The target is a eukaryotic dolichol-phosphate mannosyltransferase subunit 1, possibly only one domain of it, and the binder is a 121-residue nanobody.

Target sequence: MASRKTSRPNRDSGDKYSVLLPTYNERENLPLIVWLLVKYFGESGFNYEIIVIDDGSPDGTLEVAEQLQKVYGEDKILLRPRAKKLGLGTAYIHGMKHASGNFIIIMDADLSHHGKKG

Starting nanobody: EVQLVESGGGLVKPGGSLRLSCAASGFTFSEYVMAWFRQAPGKEREFVSAIDSGGETHYVDSVKGRFTISRDNAKNSLYLQMNSLRAEDTAVYYCAAFDLKRLLEPNFHYWGQGTLVTVSS

The predicted pose of the binder on its target:
């Protein structure tokens, strides 16, 4: 008897990932993380969107996000900017209001601070 | 145990060249996205360059045309050829390994201990 329980998205069932990506002064890291995400979803075939929540970065982060949207498509890169830095927790709440996917991933655009020393 | 060991750093004059190496063990090297990051004194660690399992590369704008990332999957080694070095390239350079298949999980990447590059006249 086949189990109906699954904890993983299924691309044939209409499952979709929404990746919440808060940014503040991430001009250099944002293209990297978006590039990695597009490769991940391209290999897996999952439906997805990447929601960039920029908190009014002065360094040109939002402009880079706009360029990435042109490269990858408005259906894949969604921009939900805020006028000023309002704290990380509220950025996730803001992004969740705009998510269309049924699987929510919270991701830090700053890859320079995470990971294990091997 | 995952290990990433950088080497090849040193003191070099502006306009000079260095080649950094990163020896990797404890994981299937050919399946990972490999990258270089750097940290200048008093600054946060920043992205420099990455190369995926198929050889596709990405560079931060400030190093395009001067730095070349490469990998040798048979030797489990990552390289960074740095040419036309400038004082602002002075930093500790870190090798990083990203498990792309676990990109959406916490702690999906590993760091080396770093190698110091000093560009000074």
């Amino acid at each position: 008897m086949a189990s109906r329980k699954t904890s993983r998205p299924n691309r044939d069932s209409g499952d979709k990932y929404s990746v919440l990506l808060p940014t503040y002064n991430e001009r250099e890291n944002l293209p990297l993380i978006v590039w990695l995400l597009v490769k991940y979803f391209g290999e897996s075939g999952f439906n997805y969107e990447i929601i960039v929540i920029d908190d009014g970065s002065p360094d040109g982060t939002l402009e880079v996000a706009e360029q990435l949207q042109k490269v990858y498509g408005e259906d894949k890169i969604l921009l939900r900017p805020r006028a000023k830095k309002l704290g990380l927790g509220t950025a996730y709440i803001h992004g969740m209001k705009h998510a269309s996917g049924n699987f929510i991933i919270i991701m830090d655009a700053d890859l320079s601070h995470h990971g294990k020393k091997g | 145990e995952v290990q990433l060991v950088e080497s090849g750093g040193g003191l070099v004059k502006p306009g000079g060249s260095l080649r950094l190496s990163c020896a990797a063990s404890g994981f299937t090297f050919s399946e990972y996205v490999m990258a270089w990051f750097r940290q200048a004194p008093g600054k946060e660690r920043e992205f420099v360059s990455a190369i995926d399992s198929g050889g596709e590369t990405h560079y931060v704008d400030s190093v395009k045309g001067r730095f070349t990332i490469s990998r040798d999957n048979a030797k489990n080694s990552l390289y960074l050829q740095m040419n036309s070095l400038r004082a602002e390239d002075t930093a500790v350079y870190y090798c990083a390994a990203f498990d792309l298949k676990r990109l959406l999980e916490p702690n999906f990447h590993y760091w080396g201990q770093g190698t110091l590059v000093t560009v000074s006249s």

The site combines a largely hydrophobic helix, presenting target L32, W35, L36, K39 and Y40, with the terminal loop from D110 to G118. The nanobody's CDR2 lies against the helix, while CDR3 and the framework reach both elements. Numbering is sequential along each chain and follows no antibody scheme.

All structures and outcomes here are computed predictions, untested by experiment. Each candidate is built on the template, meaning the best design so far.

## Candidate 1: A50M

Binder A50, in CDR2, rests against target W35. If A50M is engineered into this binder, the target is predicted to find it a far looser partner. No reliable complex emerges, but the space beside W35 is probably too small for methionine.

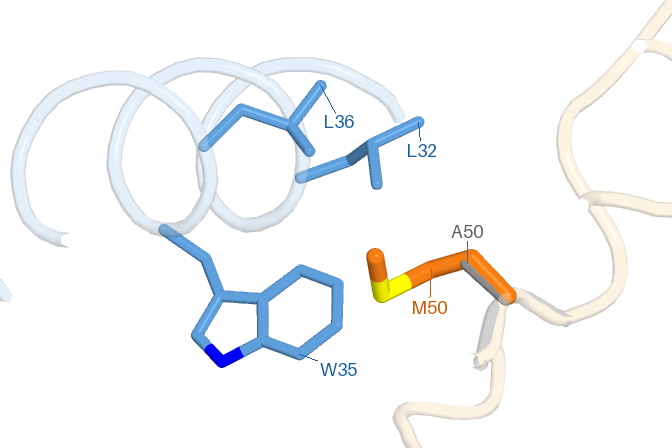
A50M overlaid on the template's pose, with the old side chain gray, the new one orange and target L32, W35 and L36 blue. The close-ups each come from a single predicted structure, whose polar contacts are dashed; some don't hold up in repeat predictions, and the text doesn't count them.

## Candidate 2: F98W/N107R

In CDR3, F98 touches target L36 and L111, and N107 touches target K116. Predicted engagement of the target wanes with F98W/N107R. The binding geometry is uncertain. Tryptophan may crowd the leucines, or arginine may repel K116, but the replacements cannot be judged separately.

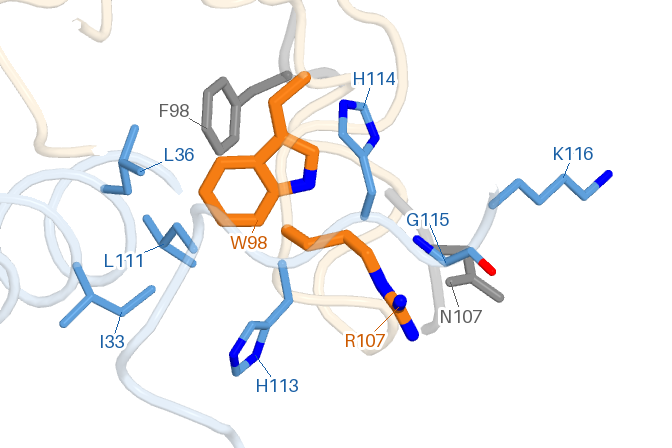
F98W/N107R with target L36, L111 and K116.

## Candidate 3: D52E

CDR2 residue D52 lies against target W35 and forms a salt bridge with target K39. It would seem that D52E leaves predicted affinity lower. The variant cannot be placed with confidence. Since the charge is retained, the extra methylene may put the carboxylate in an awkward spot.

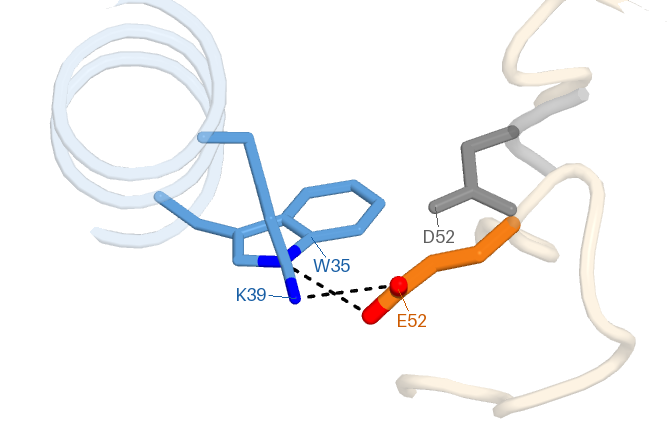
D52E beside target W35 and K39.

## Candidate 4: K101F

K101, in CDR3, only grazes target Y40. If K101F were made, binding would be expected to suffer. The modelled arrangement becomes unreliable, and so marginal an original contact does not explain why.

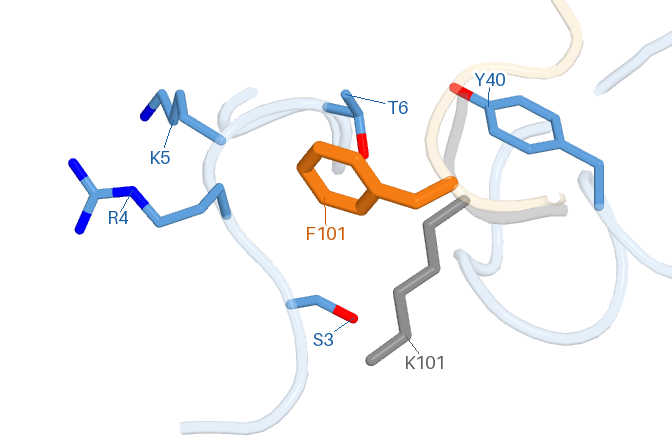
K101F with target Y40 and S3 through T6.

## Candidate 5: Y110D

Y110, at the end of CDR3, leans on target K116. Next to the template, the Y110D variant is predicted to bind about equally well. Aspartate finds no lasting partner despite the nearby lysine, suggesting that the ring contributes little in this template. The replacement is not kept.

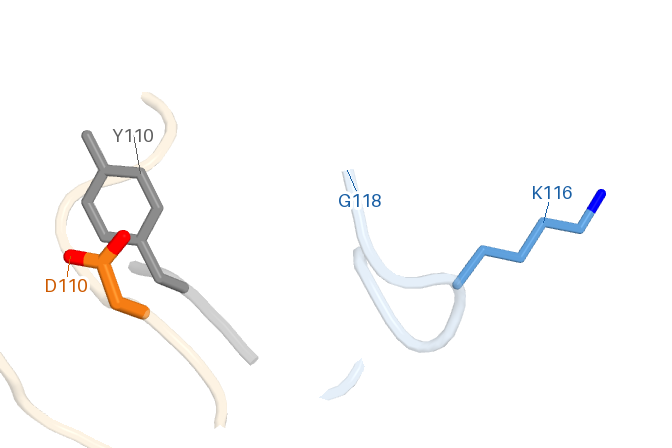
Y110D near target K116 and G118.

## Candidate 6: Y110F

This replacement removes only the hydroxyl from the binder ring that meets target K116. Y110F versus the template is roughly a tie in predicted binding. Phenylalanine holds no steady contact, so the packing again looks dispensable here. The template keeps Y110.

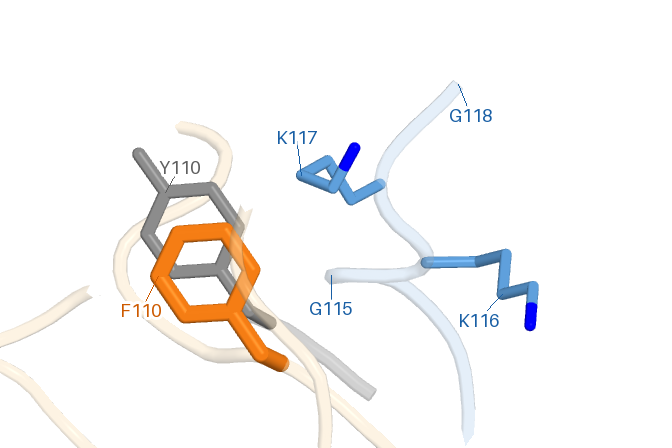
Y110F near target G115 through G118.

## Candidate 7: L100P/F108Y

In CDR3, L100 sits among target L36, K39 and Y40, while F108 meets target L111. With L100P/F108Y engineered in, the target is expected to find the binder an essentially unchanged partner.

P100 only brushes K39 and Y40, and Y108 has no stable contact. Binder H109 loses its hydrogen bonds to the backbone of target L111 and H114 and its packing on G115, while binder P106 gains contact with H114. Gains and losses may offset each other, and neither replacement is carried forward.

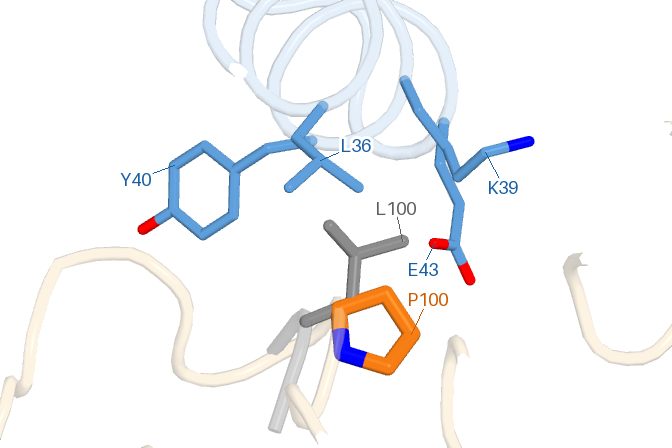
L100P with target L36, K39, Y40 and E43.

## Candidate 8: L104W

CDR3 residue L104 reaches a hydrophobic patch formed by target Y17, Y40 and I105. Modelled engagement by the L104W variant weakens. No dependable placement results, but the patch plausibly suits leucine better than a broad, rigid indole.

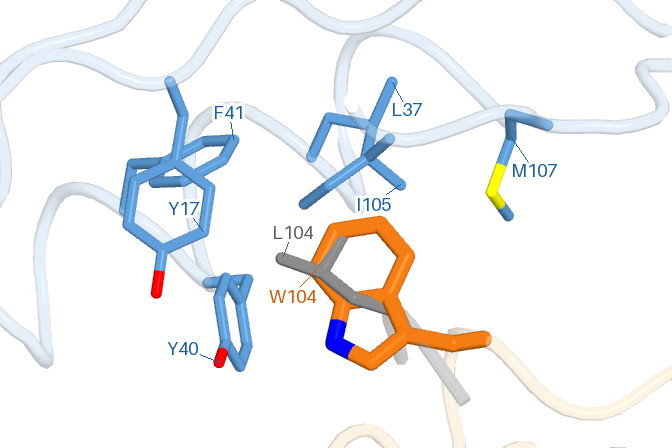
L104W among target Y17, Y40, F41 and I105.

## Candidate 9: L103K/N107W

Within CDR3, L103 nestles against target L36, L37 and Y40, and N107 meets target K116. L103K/N107W appears to leave computed affinity far lower. The complex is poorly defined. Burying lysine's charge among hydrophobic residues is a likely cost, though tryptophan's bulk may also contribute.

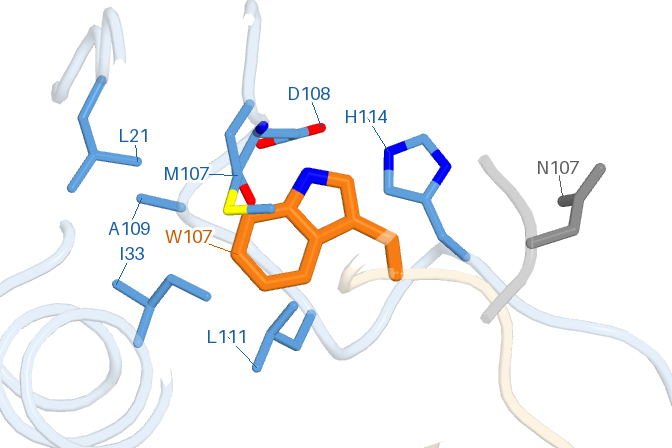
N107W overlaid on the template's pose, with target residues including I33, M107, L111 and H114.

## Candidate 10: E56D

E56, in CDR2, packs against and hydrogen-bonds to target W35, and forms a salt bridge with target K39. If E56D were made, predicted binding would be about the same. The shorter acid keeps only the salt bridge, which suggests that its W35 contacts are expendable. The template retains E56.

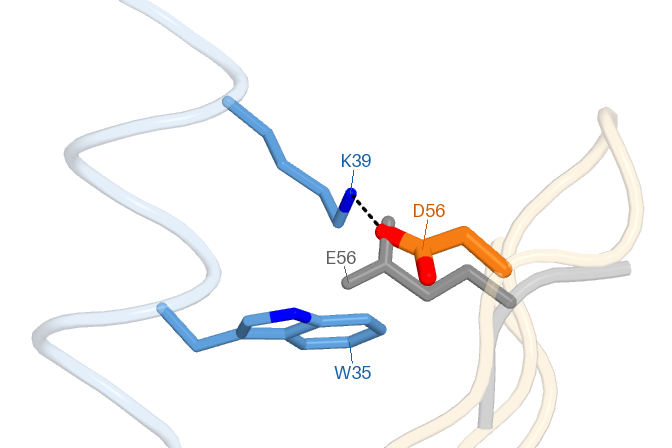
E56D beside target W35 and K39.

## Candidate 11: H58F/Y110D

CDR2 residue H58 touches target W35, and CDR3 residue Y110 touches target K116. Compared with the template, H58F/Y110D is modelled as binding about equally well. F58 spans target P31 and W35, D110 skims K116, and binder V60 loses contact with target E28. Wider coverage of the helix apparently brings no net benefit, so the starting design remains the template.

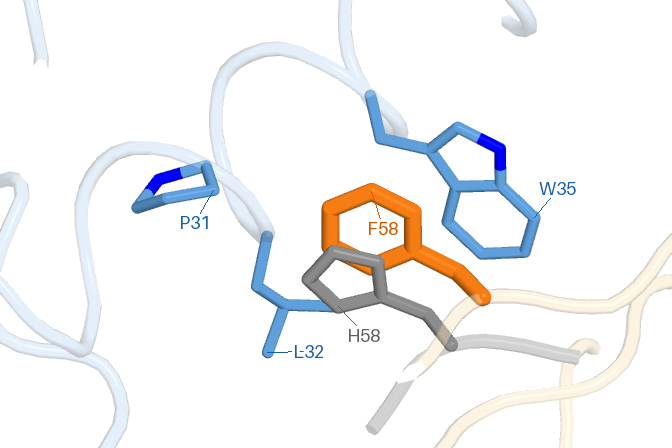
H58F with target P31, L32 and W35.

## Candidate 12: F108N

The ring of F108, in CDR3, rests on target L111. In predicted binding, F108N versus the template goes to the variant. N108 makes no persistent target contact, so the contacts do not explain the gain. A smaller, polar residue might let CDR3 settle more comfortably. F108N enters the template.

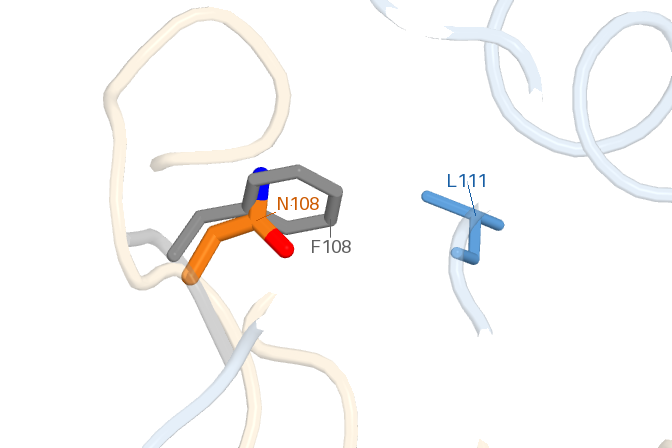
F108N near target L111.

## Candidate 13: F98L/L103V

In the new template's CDR3, F98 touches target L111, and L103 touches target L36, L37 and Y40. If F98L/L103V is introduced, the target is predicted to find the binder a looser partner.

L98 contacts L36 instead of L111, and V103 no longer reaches L37. Binder F37 trades target L32 for L111, binder H58 gains L32, and binder V33 loses target W35. Valine may be too short to fill its site, although the pair does not isolate that effect. The template is unchanged.

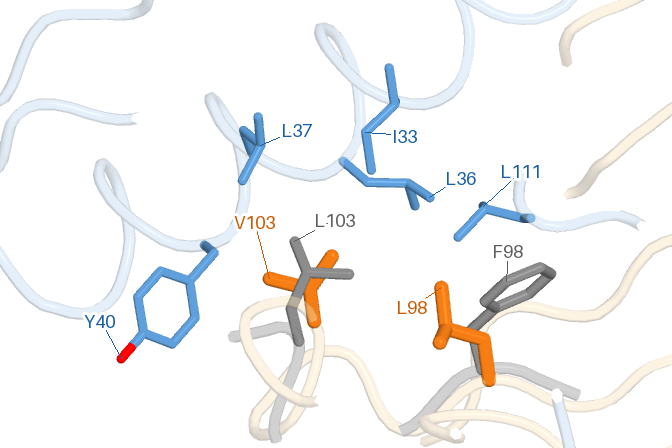
F98L/L103V with target L36, L37, Y40 and L111.

## Candidate 14: Y32F/F98L

Y32, in CDR1, has no regular target contact, while binder F98 meets target L111. Predicted engagement intensifies with Y32F/F98L, and both replacements join the template.

F32 stays off the target, and L98 settles on target L36. Binder H58 gains target L32, while binder V33 and F37 lose target W35 and L32 respectively. Leucine may fit the helix better, but an indirect effect of Y32F cannot be excluded. As F98L appears in both candidates, the contrast hints that L103V hurt the previous one.

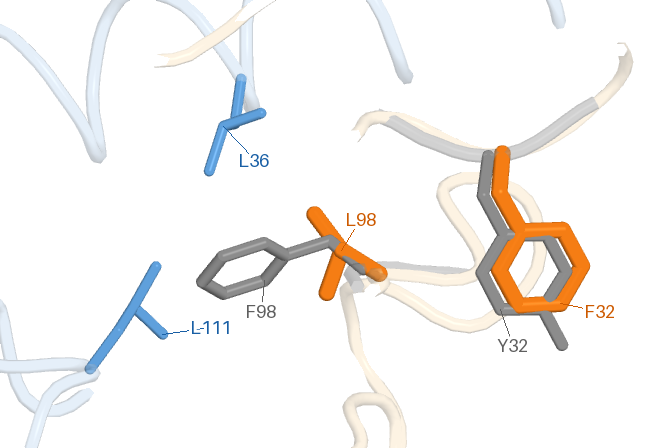
Y32F/F98L with target L36 and L111.

## Candidate 15: D52M/H58I

In CDR2, D52 pairs with target K39, and H58 now covers target P31, L32 and W35. D52M/H58I seems to leave computed affinity about where it was. M52 lies against W35 and K39, I58 keeps histidine's partners, and binder F37 regains L32. Added nonpolar packing may compensate for the missing salt bridge. The pair is not adopted.

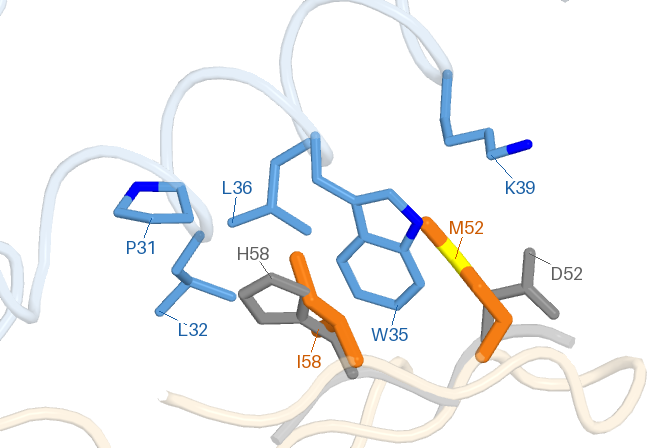
D52M/H58I with target P31, L32, W35 and K39.

## Candidate 16: Y110Q

Binder Y110 still leans on target K116. If Y110Q were made, modelled binding would probably be compromised. Q110 only grazes target K117, binder N107 loses K116, and binder W111 loses its backbone hydrogen bonds to target K116 and G118. Since aspartate and phenylalanine are tolerated in the earlier template, the cost more likely reflects these disturbed neighbours, or the altered CDR3, than loss of the ring alone.

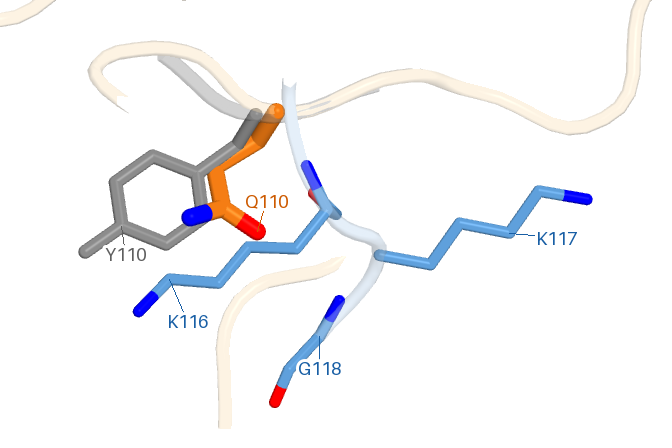
Y110Q beside target K116, K117 and G118.

## Candidate 17: L100D/N107Y

In CDR3, L100 contacts target L36, K39 and Y40, and N107 contacts target K116. Next to the template, L100D/N107Y is predicted to bind far worse. No trustworthy arrangement emerges. Stripping water from aspartate beside L36 and Y40 may cost more than K39 can repay, a penalty that proline avoids. The tyrosine could also be responsible.

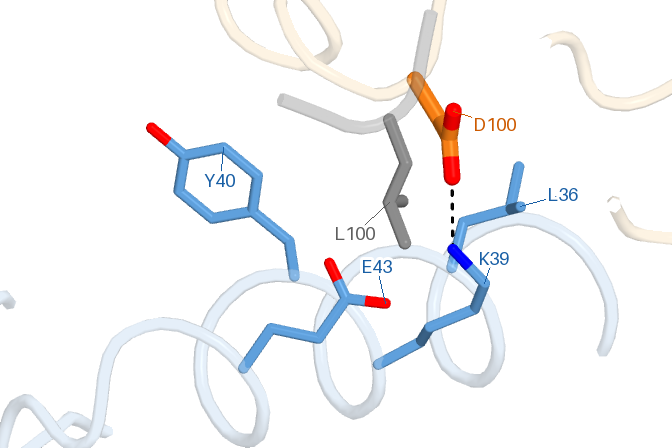
L100D with target L36, K39, Y40 and E43.

## Candidate 18: D52R/L104E

CDR2 residue D52 forms its salt bridge with target K39, and CDR3 residue L104 lies among target Y17, Y40, F41 and I105. For D52R/L104E versus the template, predicted binding favors the template by a wide margin. The variant's placement is uncertain. Arginine would face a like charge and glutamate would enter a hydrophobic patch, so either could account for the loss.

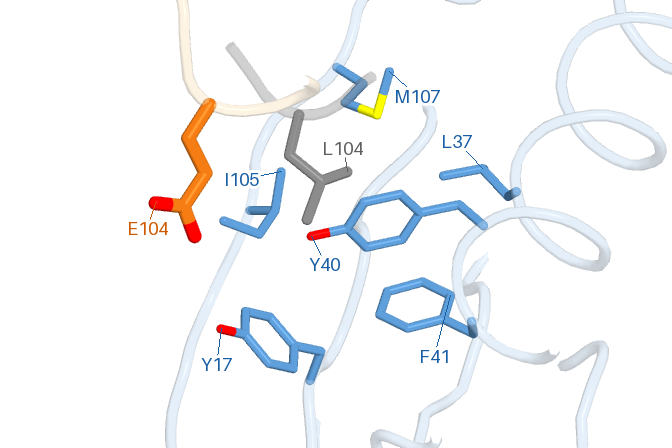
L104E overlaid on the template's pose, with target Y17, Y40, F41 and I105.

## The resulting design and what the target favors

The best design is candidate 14, which carries Y32F/F98L/F108N. Its predicted binding is far better than that of the starting nanobody, and its interface is modelled with moderate confidence.

Final sequence: EVQLVESGGGLVKPGGSLRLSCAASGFTFSEFVMAWFRQAPGKEREFVSAIDSGGETHYVDSVKGRFTISRDNAKNSLYLQMNSLRAEDTAVYYCAALDLKRLLEPNNHYWGQGTLVTVSS

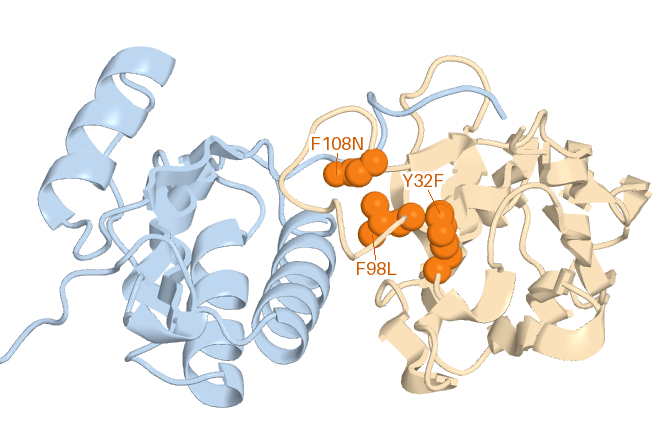
The final complex, with the target pale blue, the binder pale orange and the side chains changed by Y32F/F98L/F108N as orange spheres.

The predictions favor medium-sized aliphatic side chains in CDR3 against the hydrophobic surface around target L36 and Y40. Leucines at binder positions 98, 100, 103 and 104 supply them, although much of the evidence comes from paired replacements. At binder position 108, asparagine is preferred to phenylalanine.

Around target W35 and K39, the favored binder has a small residue at 50 and an acid of either length at 56. Aspartate is preferred to glutamate at 52, though methionine is tolerated there alongside isoleucine at 58. The target's terminal loop is held largely through backbone hydrogen bonds involving binder R45, H109 and W111, an arrangement that appears worth preserving.

The predictions disfavor extra bulk at binder positions 50 and 104, phenylalanine at 101 and glutamine at 110. Every pair that enlarges binder N107 fares worse, and every pair that puts a charge at 100, 103 or 104 is predicted to bind far worse.